# Designing a minibinder against a HemN C-terminal domain

The target, a HemN C-terminal domain-containing protein from Myxococcia: MQVHTLGAPERRMLLEMLAGERAGEDMMRVGDRFGRSDIARRLCELDMSVWADDDHLELTWEGRWVAEILASHLVRSQHRDAA

The starting binder, 94 residues long: SAEEILEKILTIIMTPFKIIDALYEIKRGLRRILKALDEEDEEIREEIREEIKTVREKIRANKNFVRGLYELIEGDEELRELYEEYVDEFFDEQ

A model of the two together, with the target as the first chain:
Amino acid sequence: MQVHTLGAPERRMLLEMLAGERAGEDMMRVGDRFGRSDIARRLCELDMSVWADDDHLELTWEGRWVAEILASHLVRSQHRDAA
Amino acid sequence: SAEEILEKILTIIMTPFKIIDALYEIKRGLRRILKALDEEDEEIREEIREEIKTVREKIRANKNFVRGLYELIEGDEELRELYEEYVDEFFDEQ
Repeated sequence: MQVHTLGAPERRMLLEMLAGERAGEDMMRVGDRFGRSDIARRLCELDMSVWADDDHLELTWEGRWVAEILASHLVRSQHRDAA
Repeated sequence: SAEEILEKILTIIMTPFKIIDALYEIKRGLRRILKALDEEDEEIREEIREEIKTVREKIRANKNFVRGLYELIEGDEELRELYEEYVDEFFDEQ
């Protein structure tokens, strides 16, 4: 588990993919704008995502596990600020 | 102890995570086959579409099971607090 080696863009993309899965989406389209393909490549190198086709990304079990941890951390931070 | 219960939940949850991953691999393979088939092979293409639908239903069932395990953690104050501590161990720049 290598959560501490993820940069902010990678963390945001994992959360984005998890949110899509929770909404019932199969995979996430990733284009070249704003370095998003580079972020996807780094997630694949970490075994957190795989390419489903030329421009769609899917989570692996490891990526989904890390994304759930990231989501839990974000919610806890928001609850403390709102309390 | 609540710590032992949480450890068991997190261990149990790994199996459906791995099943989901394997099901996604199967779905990707089926989509590649479907994309490679000619439109003249409509009977076979329809069979592949039905298999993809079945795989997607199994993915949803396993995701629902995972969600249920997280709800067990969230429904118990002591488990939730311990899980939050476990999560914090992944963020050592606090």

The site centers on the target's helical stretch from Trp61 to Arg76, flanked by Val3 on one side and acidic Asp26 and Glu58 on the other. All structures and binding effects here are computed, not measured.

## Tyr24 to Trp and Tyr83 to Met

The binder's Tyr24 (helix 1) rests on target Glu58, while Tyr83 (helix 3) grazes Glu68, Ile69 and Ser72. Would a variant with Trp24 and Met83 be predicted to beat the starting design?

Probably not; it falls far short. No reliable pose emerges, and either substitution could be responsible.

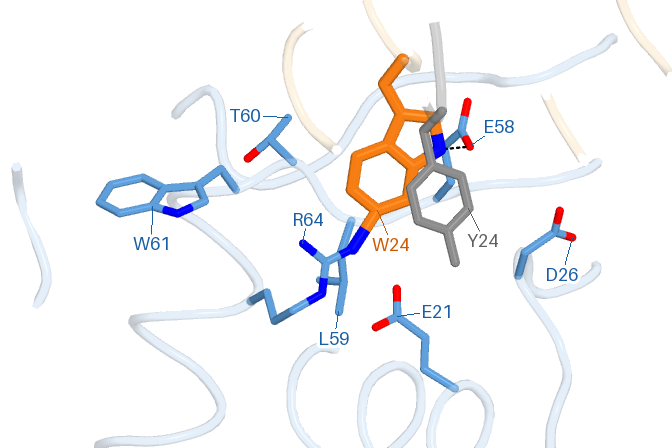
Tyr24 to Trp near target Asp26 and Glu58, with the old side chain gray, the new orange and target residues blue. Each close-up shows one of several predicted models, with close polar atoms joined by dashes; the text follows the consensus of the predictions, so the two can differ.

## Lys18 to Glu and Phe90 to Leu

The binder's Lys18 (helix 1) lies against target Trp61, and Phe90 (helix 3) against Val3 and Ile69. Does predicted binding rise with Glu18 and Leu90?

No, it falls sharply, and the binder's placement becomes uncertain. Reversing a charge beside Trp61 or shrinking a hydrophobic contact could each be costly.

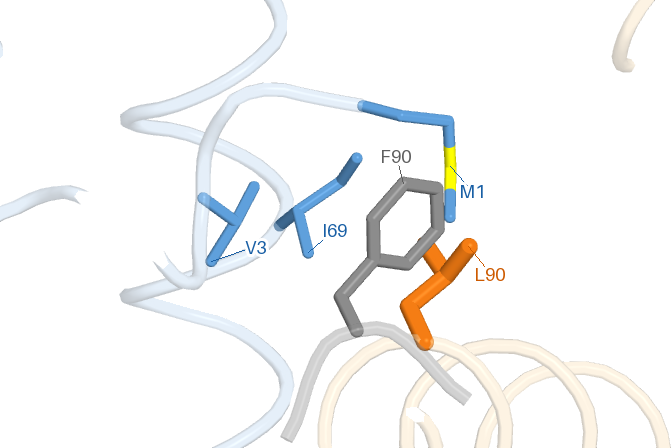
Phe90 to Leu beside target Met1, Val3 and Ile69.

## Phe90 to Thr and Gln94 to Val

Here the binder's Phe90, on target Val3 and Ile69, changes along with terminal Gln94, which has no lasting contact. Is predicted binding preserved with Thr90 and Val94?

No, it is greatly reduced, with no dependable pose. Threonine may be too small to cover the hydrophobic patch, although its effect is not isolated.

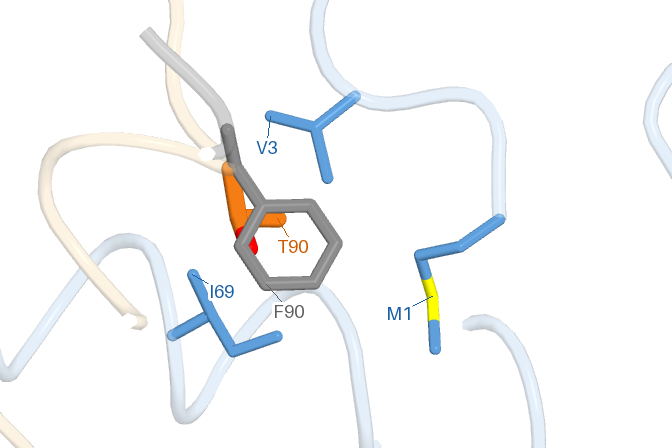
Phe90 to Thr, overlaid on the starting pose, with target Met1, Val3 and Ile69.

## Arg56 to Leu and Phe90 to Asn

The binder's Arg56 (helix 2) forms a salt bridge with target Asp26, while Phe90 covers Val3 and Ile69. What is the expected effect of Leu56 with Asn90?

Binding is expected to diminish greatly, and the complex is unresolved. Leucine cannot pair with a charge, and polar asparagine suits a hydrophobic patch poorly. Losing Phe90 is a recurring suspect, though always alongside another substitution.

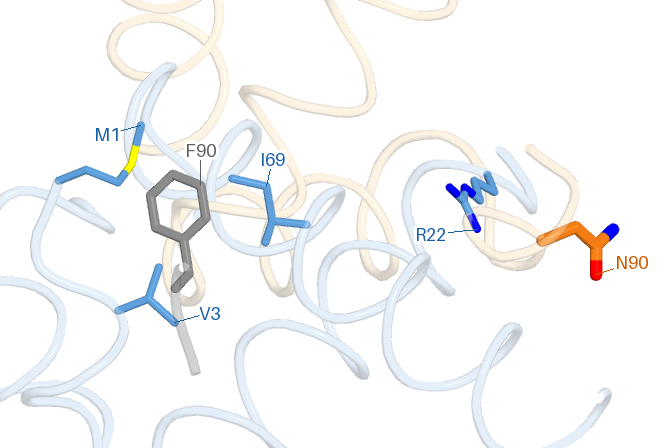
Phe90 to Asn, overlaid on the starting pose, with target Val3 and Ile69.

## Arg28 to Tyr and Phe91 to Ile

The binder's Arg28 (helix 1) contacts target Val50 and Ala52 and pairs with Glu58. Phe91, in the tail, nestles among Val3, Ile69, Leu70 and His73. Would Tyr28 with Ile91 be predicted to outdo the starting design?

Probably not; it falls short, without a trustworthy pose. The lost charge, the lost ring or both may matter.

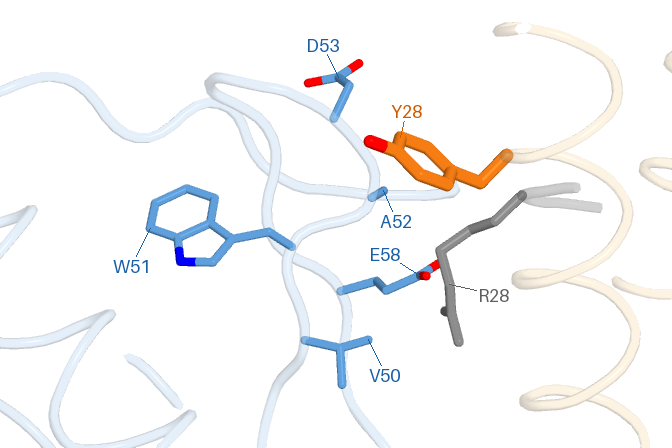
Arg28 to Tyr near target Val50, Ala52 and Glu58.

## Tyr86 to Glu

The binder's Tyr86 (helix 3) leans on target Trp65. Does predicted binding rise with glutamate there?

No, it drops steeply, and no convincing complex forms in the model. A carboxylate is probably a poor substitute for a ring against tryptophan's broad, nonpolar surface.

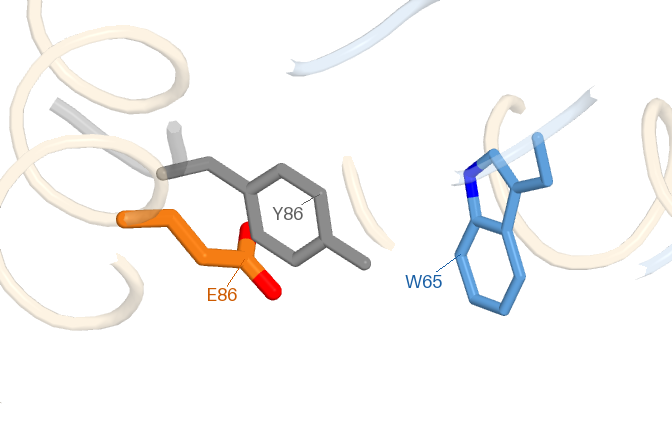
Tyr86 to Glu beside target Trp65.

## Leu10 to Met

The binder's Leu10 (helix 1) also touches target Trp65. Is predicted binding preserved with methionine?

Yes, essentially. Met10 keeps the contact, presumably because it is similarly sized and hydrophobic. With no clear gain, Leu10 stays.

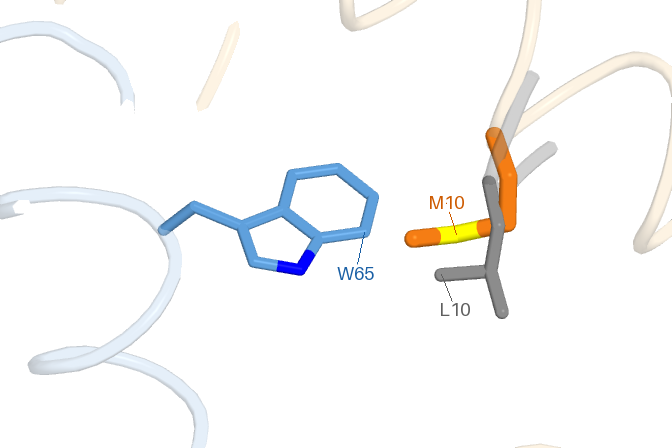
Leu10 to Met beside target Trp65.

## Tyr83 to Val

The binder's Tyr83 only brushes target Glu68, Ile69 and Ser72. What should valine alone be expected to do?

It is expected to weaken binding greatly, leaving the pose undetermined. Such light contacts hardly explain this. Tyrosine may support the binder's own fold, which would also fit the earlier Met83 variant.

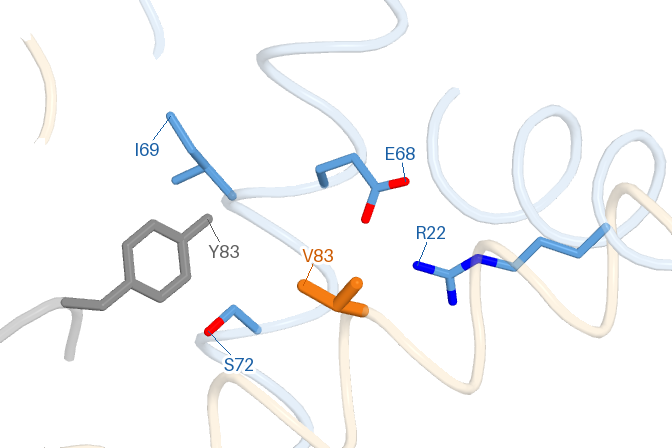
Tyr83 to Val, overlaid on the starting pose, with target Glu68, Ile69 and Ser72.

## Glu84 to Tyr

The binder's Glu84 (helix 3) lies against target Arg76. Would the Tyr84 variant be predicted to beat the starting design?

Most likely, yes, and by a wide margin. Tyr84 keeps the Arg76 contact, and binder Tyr83 gains a hydrogen bond to Ser72, though Leu10 leaves Trp65. A ring may offer arginine a broader surface than glutamate does. This variant becomes the working design.

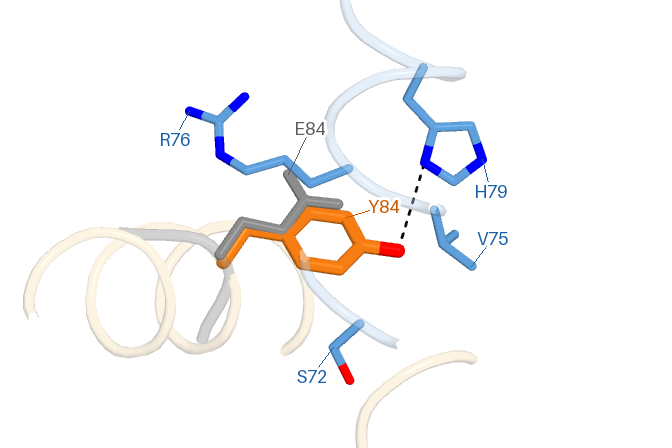
Glu84 to Tyr near target Ser72, Val75 and Arg76.

## Met14 to Lys and Lys63 to Leu

The binder's Met14 (helix 1) touches target Trp61 and Trp65. Lys63 (helix 2) pairs with Glu21 but sits near positively charged Arg64. Does predicted binding rise with Lys14 and Leu63?

Yes, it rises, and both join the working design. Lys14 contacts Trp65, while Leu63 rests on Glu21 and Arg64. Binder Asp21 gains a salt bridge to Arg64, Leu10 regains Trp65, and Val87 loses Ile69. Relieving charge repulsion may help, but neither substitution is tested alone.

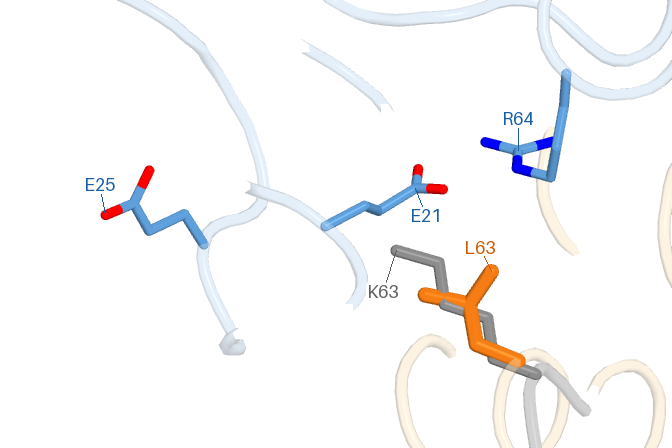
Lys63 to Leu near target Glu21 and Arg64.

## Leu63 to Val and Glu74 to Phe

The binder's Leu63 spans target Glu21 and Arg64, while Glu74, also in helix 2, skims Ser72. Is the working design's predicted binding preserved with Val63 and Phe74?

No, it is reduced. Val63 reaches only Glu21, and Phe74 still just skims Ser72. Despite new contacts elsewhere, binder Leu10 and Lys14 lose Trp65. Valine may be too short, though Phe74 could contribute.

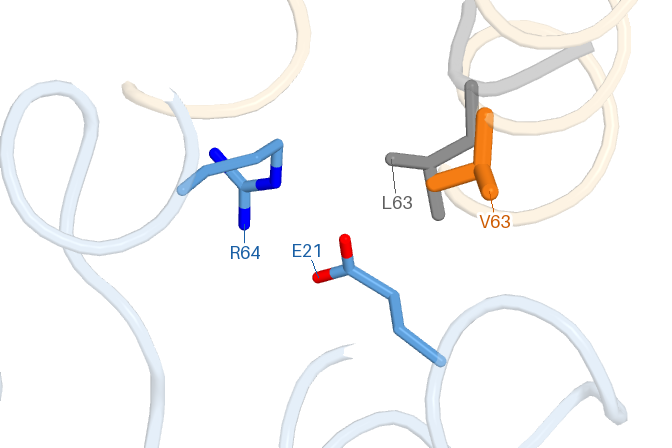
Leu63 to Val near target Glu21 and Arg64.

## Arg56 to Tyr and Arg67 to Glu

The binder's Arg56 pairs with target Asp26, and Arg67 (helix 2) now only grazes Arg22. What is the expected effect of Tyr56 with Glu67?

Binding is expected to suffer badly, with no settled pose. As in the Leu56 variant, losing the charge facing Asp26 is a plausible cause, but not an isolated one.

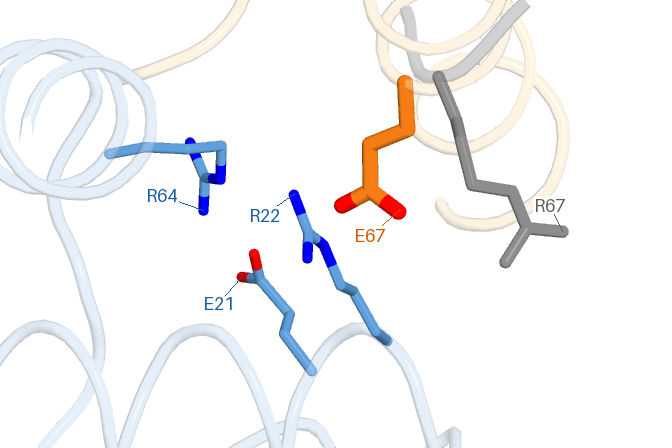
Arg67 to Glu, overlaid on the working design's pose, with target Glu21, Arg22 and Arg64.

## Asp21 to Tyr and Arg31 to Lys

In helix 1, the binder's Asp21 touches target Thr60, hydrogen-bonds to Trp61's backbone and pairs with Arg64, despite nearby Glu62. Arg31 contacts Met27 and pairs with Asp53. Would Tyr21 with Lys31 be predicted to beat the working design?

Probably not; it trails far behind. Tyr21 keeps only Thr60, Lys31 merely brushes Asp26, and Leu63 loses Arg64. The lost polar contacts probably outweigh gains elsewhere.

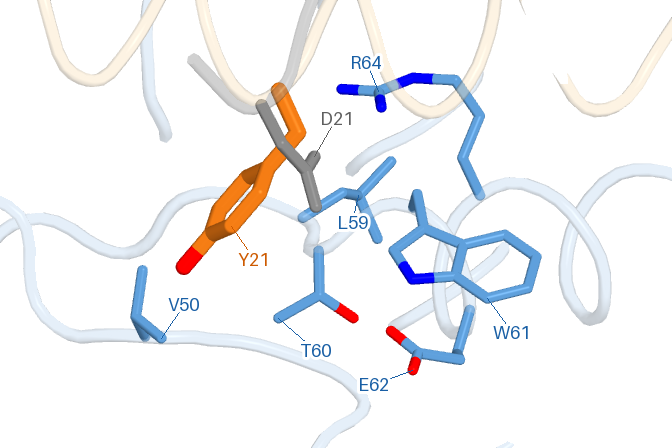
Asp21 to Tyr near target Thr60, Trp61, Glu62 and Arg64.

## Val87 to Asn and Phe91 to His

The binder's Val87 (helix 3) meets target His73, and Phe91 sits among Val3, Ile69, Leu70 and His73. Does predicted binding rise with Asn87 and His91?

No, it falls heavily, and the binder cannot be placed reliably. Both substitutions bring polar groups to a largely hydrophobic patch, a likely mismatch.

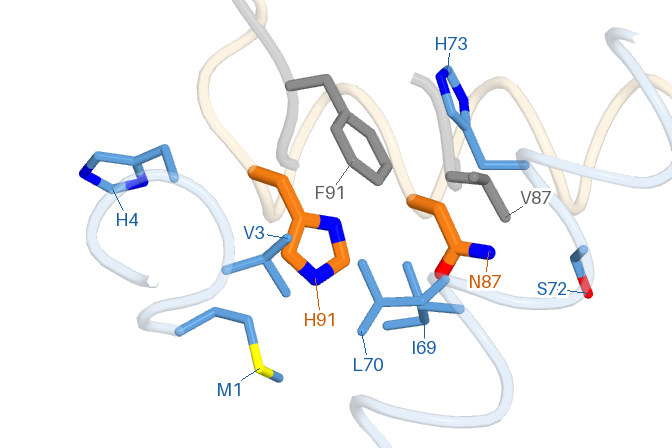
Val87 to Asn and Phe91 to His, overlaid on the working design's pose, with target Val3, Ile69, Leu70 and His73.

## Tyr24 to Ala and Lys27 to Arg

The binder's Tyr24 now hydrogen-bonds to target Glu21 and contacts Asp26 and Glu58. Lys27 (helix 1) pairs with Asp26 and Glu58. Is predicted binding preserved with Ala24 and Arg27?

It is preserved and improved, so both enter the working design. Ala24 hardly reaches Glu58, while Arg27 keeps both salt bridges. Binder Arg56, Arg60 and Phe90 gain hydrogen bonds to the backbone of target Gly24, Glu21 and Val3, respectively, though Asp21 loses its Arg64 salt bridge. Less bulk may allow a closer fit, but the credit cannot be divided.

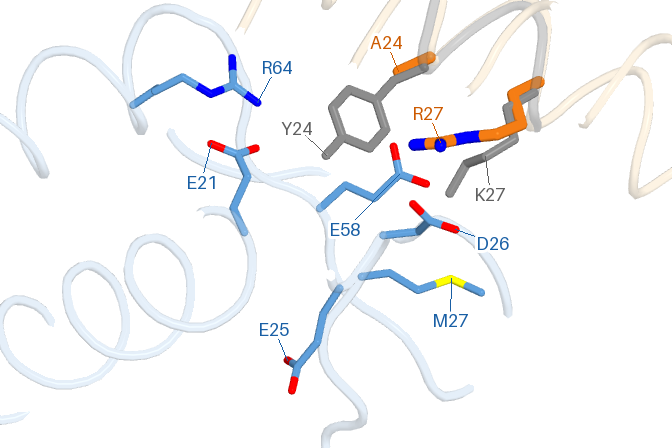
Tyr24 to Ala and Lys27 to Arg near target Glu21, Asp26 and Glu58.

## Asp92 to Gly

In the binder's tail, Asp92 touches target His4. What effect is expected from glycine?

Essentially none. Gly92 makes no stable contact, while Val87 regains Ile69, suggesting that the His4 contact is dispensable. Asp92 stays.

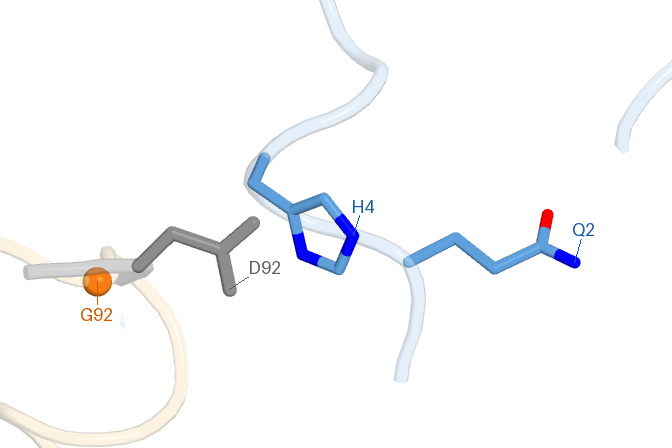
Asp92 to Gly near target Gln2 and His4.

## The resulting design

The best design carries Met14 to Lys, Tyr24 to Ala, Lys27 to Arg, Lys63 to Leu and Glu84 to Tyr. It is predicted to bind far better than the start, with a confidently modelled interface.

Its sequence: SAEEILEKILTIIKTPFKIIDALAEIRRGLRRILKALDEEDEEIREEIREEIKTVREKIRANLNFVRGLYELIEGDEELRELYYEYVDEFFDEQ

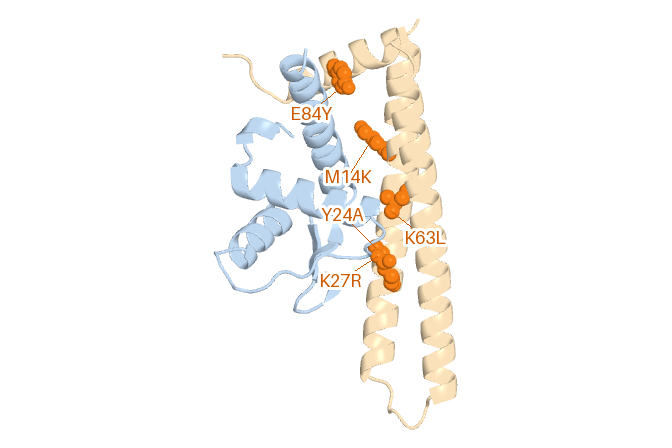
The final complex, target pale blue and binder pale orange, with substituted side chains as orange spheres.

## What does this target want from a binder?

The predictions favor largely nonpolar cover for target Trp61 and Trp65, supplied by binder Leu10, Ile13, Phe17, Tyr86 and the long stems of Lys14 and Lys18. They favor phenylalanines at binder positions 90 and 91 against target Val3 and Ile69, and arginines at 27, 28, 31 and 56 facing acidic Asp26 and Glu58. Small Ala24, hydrogen-bonding Asp21 and Leu63 against target Arg64 also fit, though these positions were only varied in pairs.

The clearest evidence, from single substitutions, favors tyrosines at binder positions 83, 84 and 86, beside target Ser72, Arg76 and Trp65. The predictions argue against shrinking those rings, putting polar groups on the hydrophobic patches, or removing positive charges that face the acidic patch.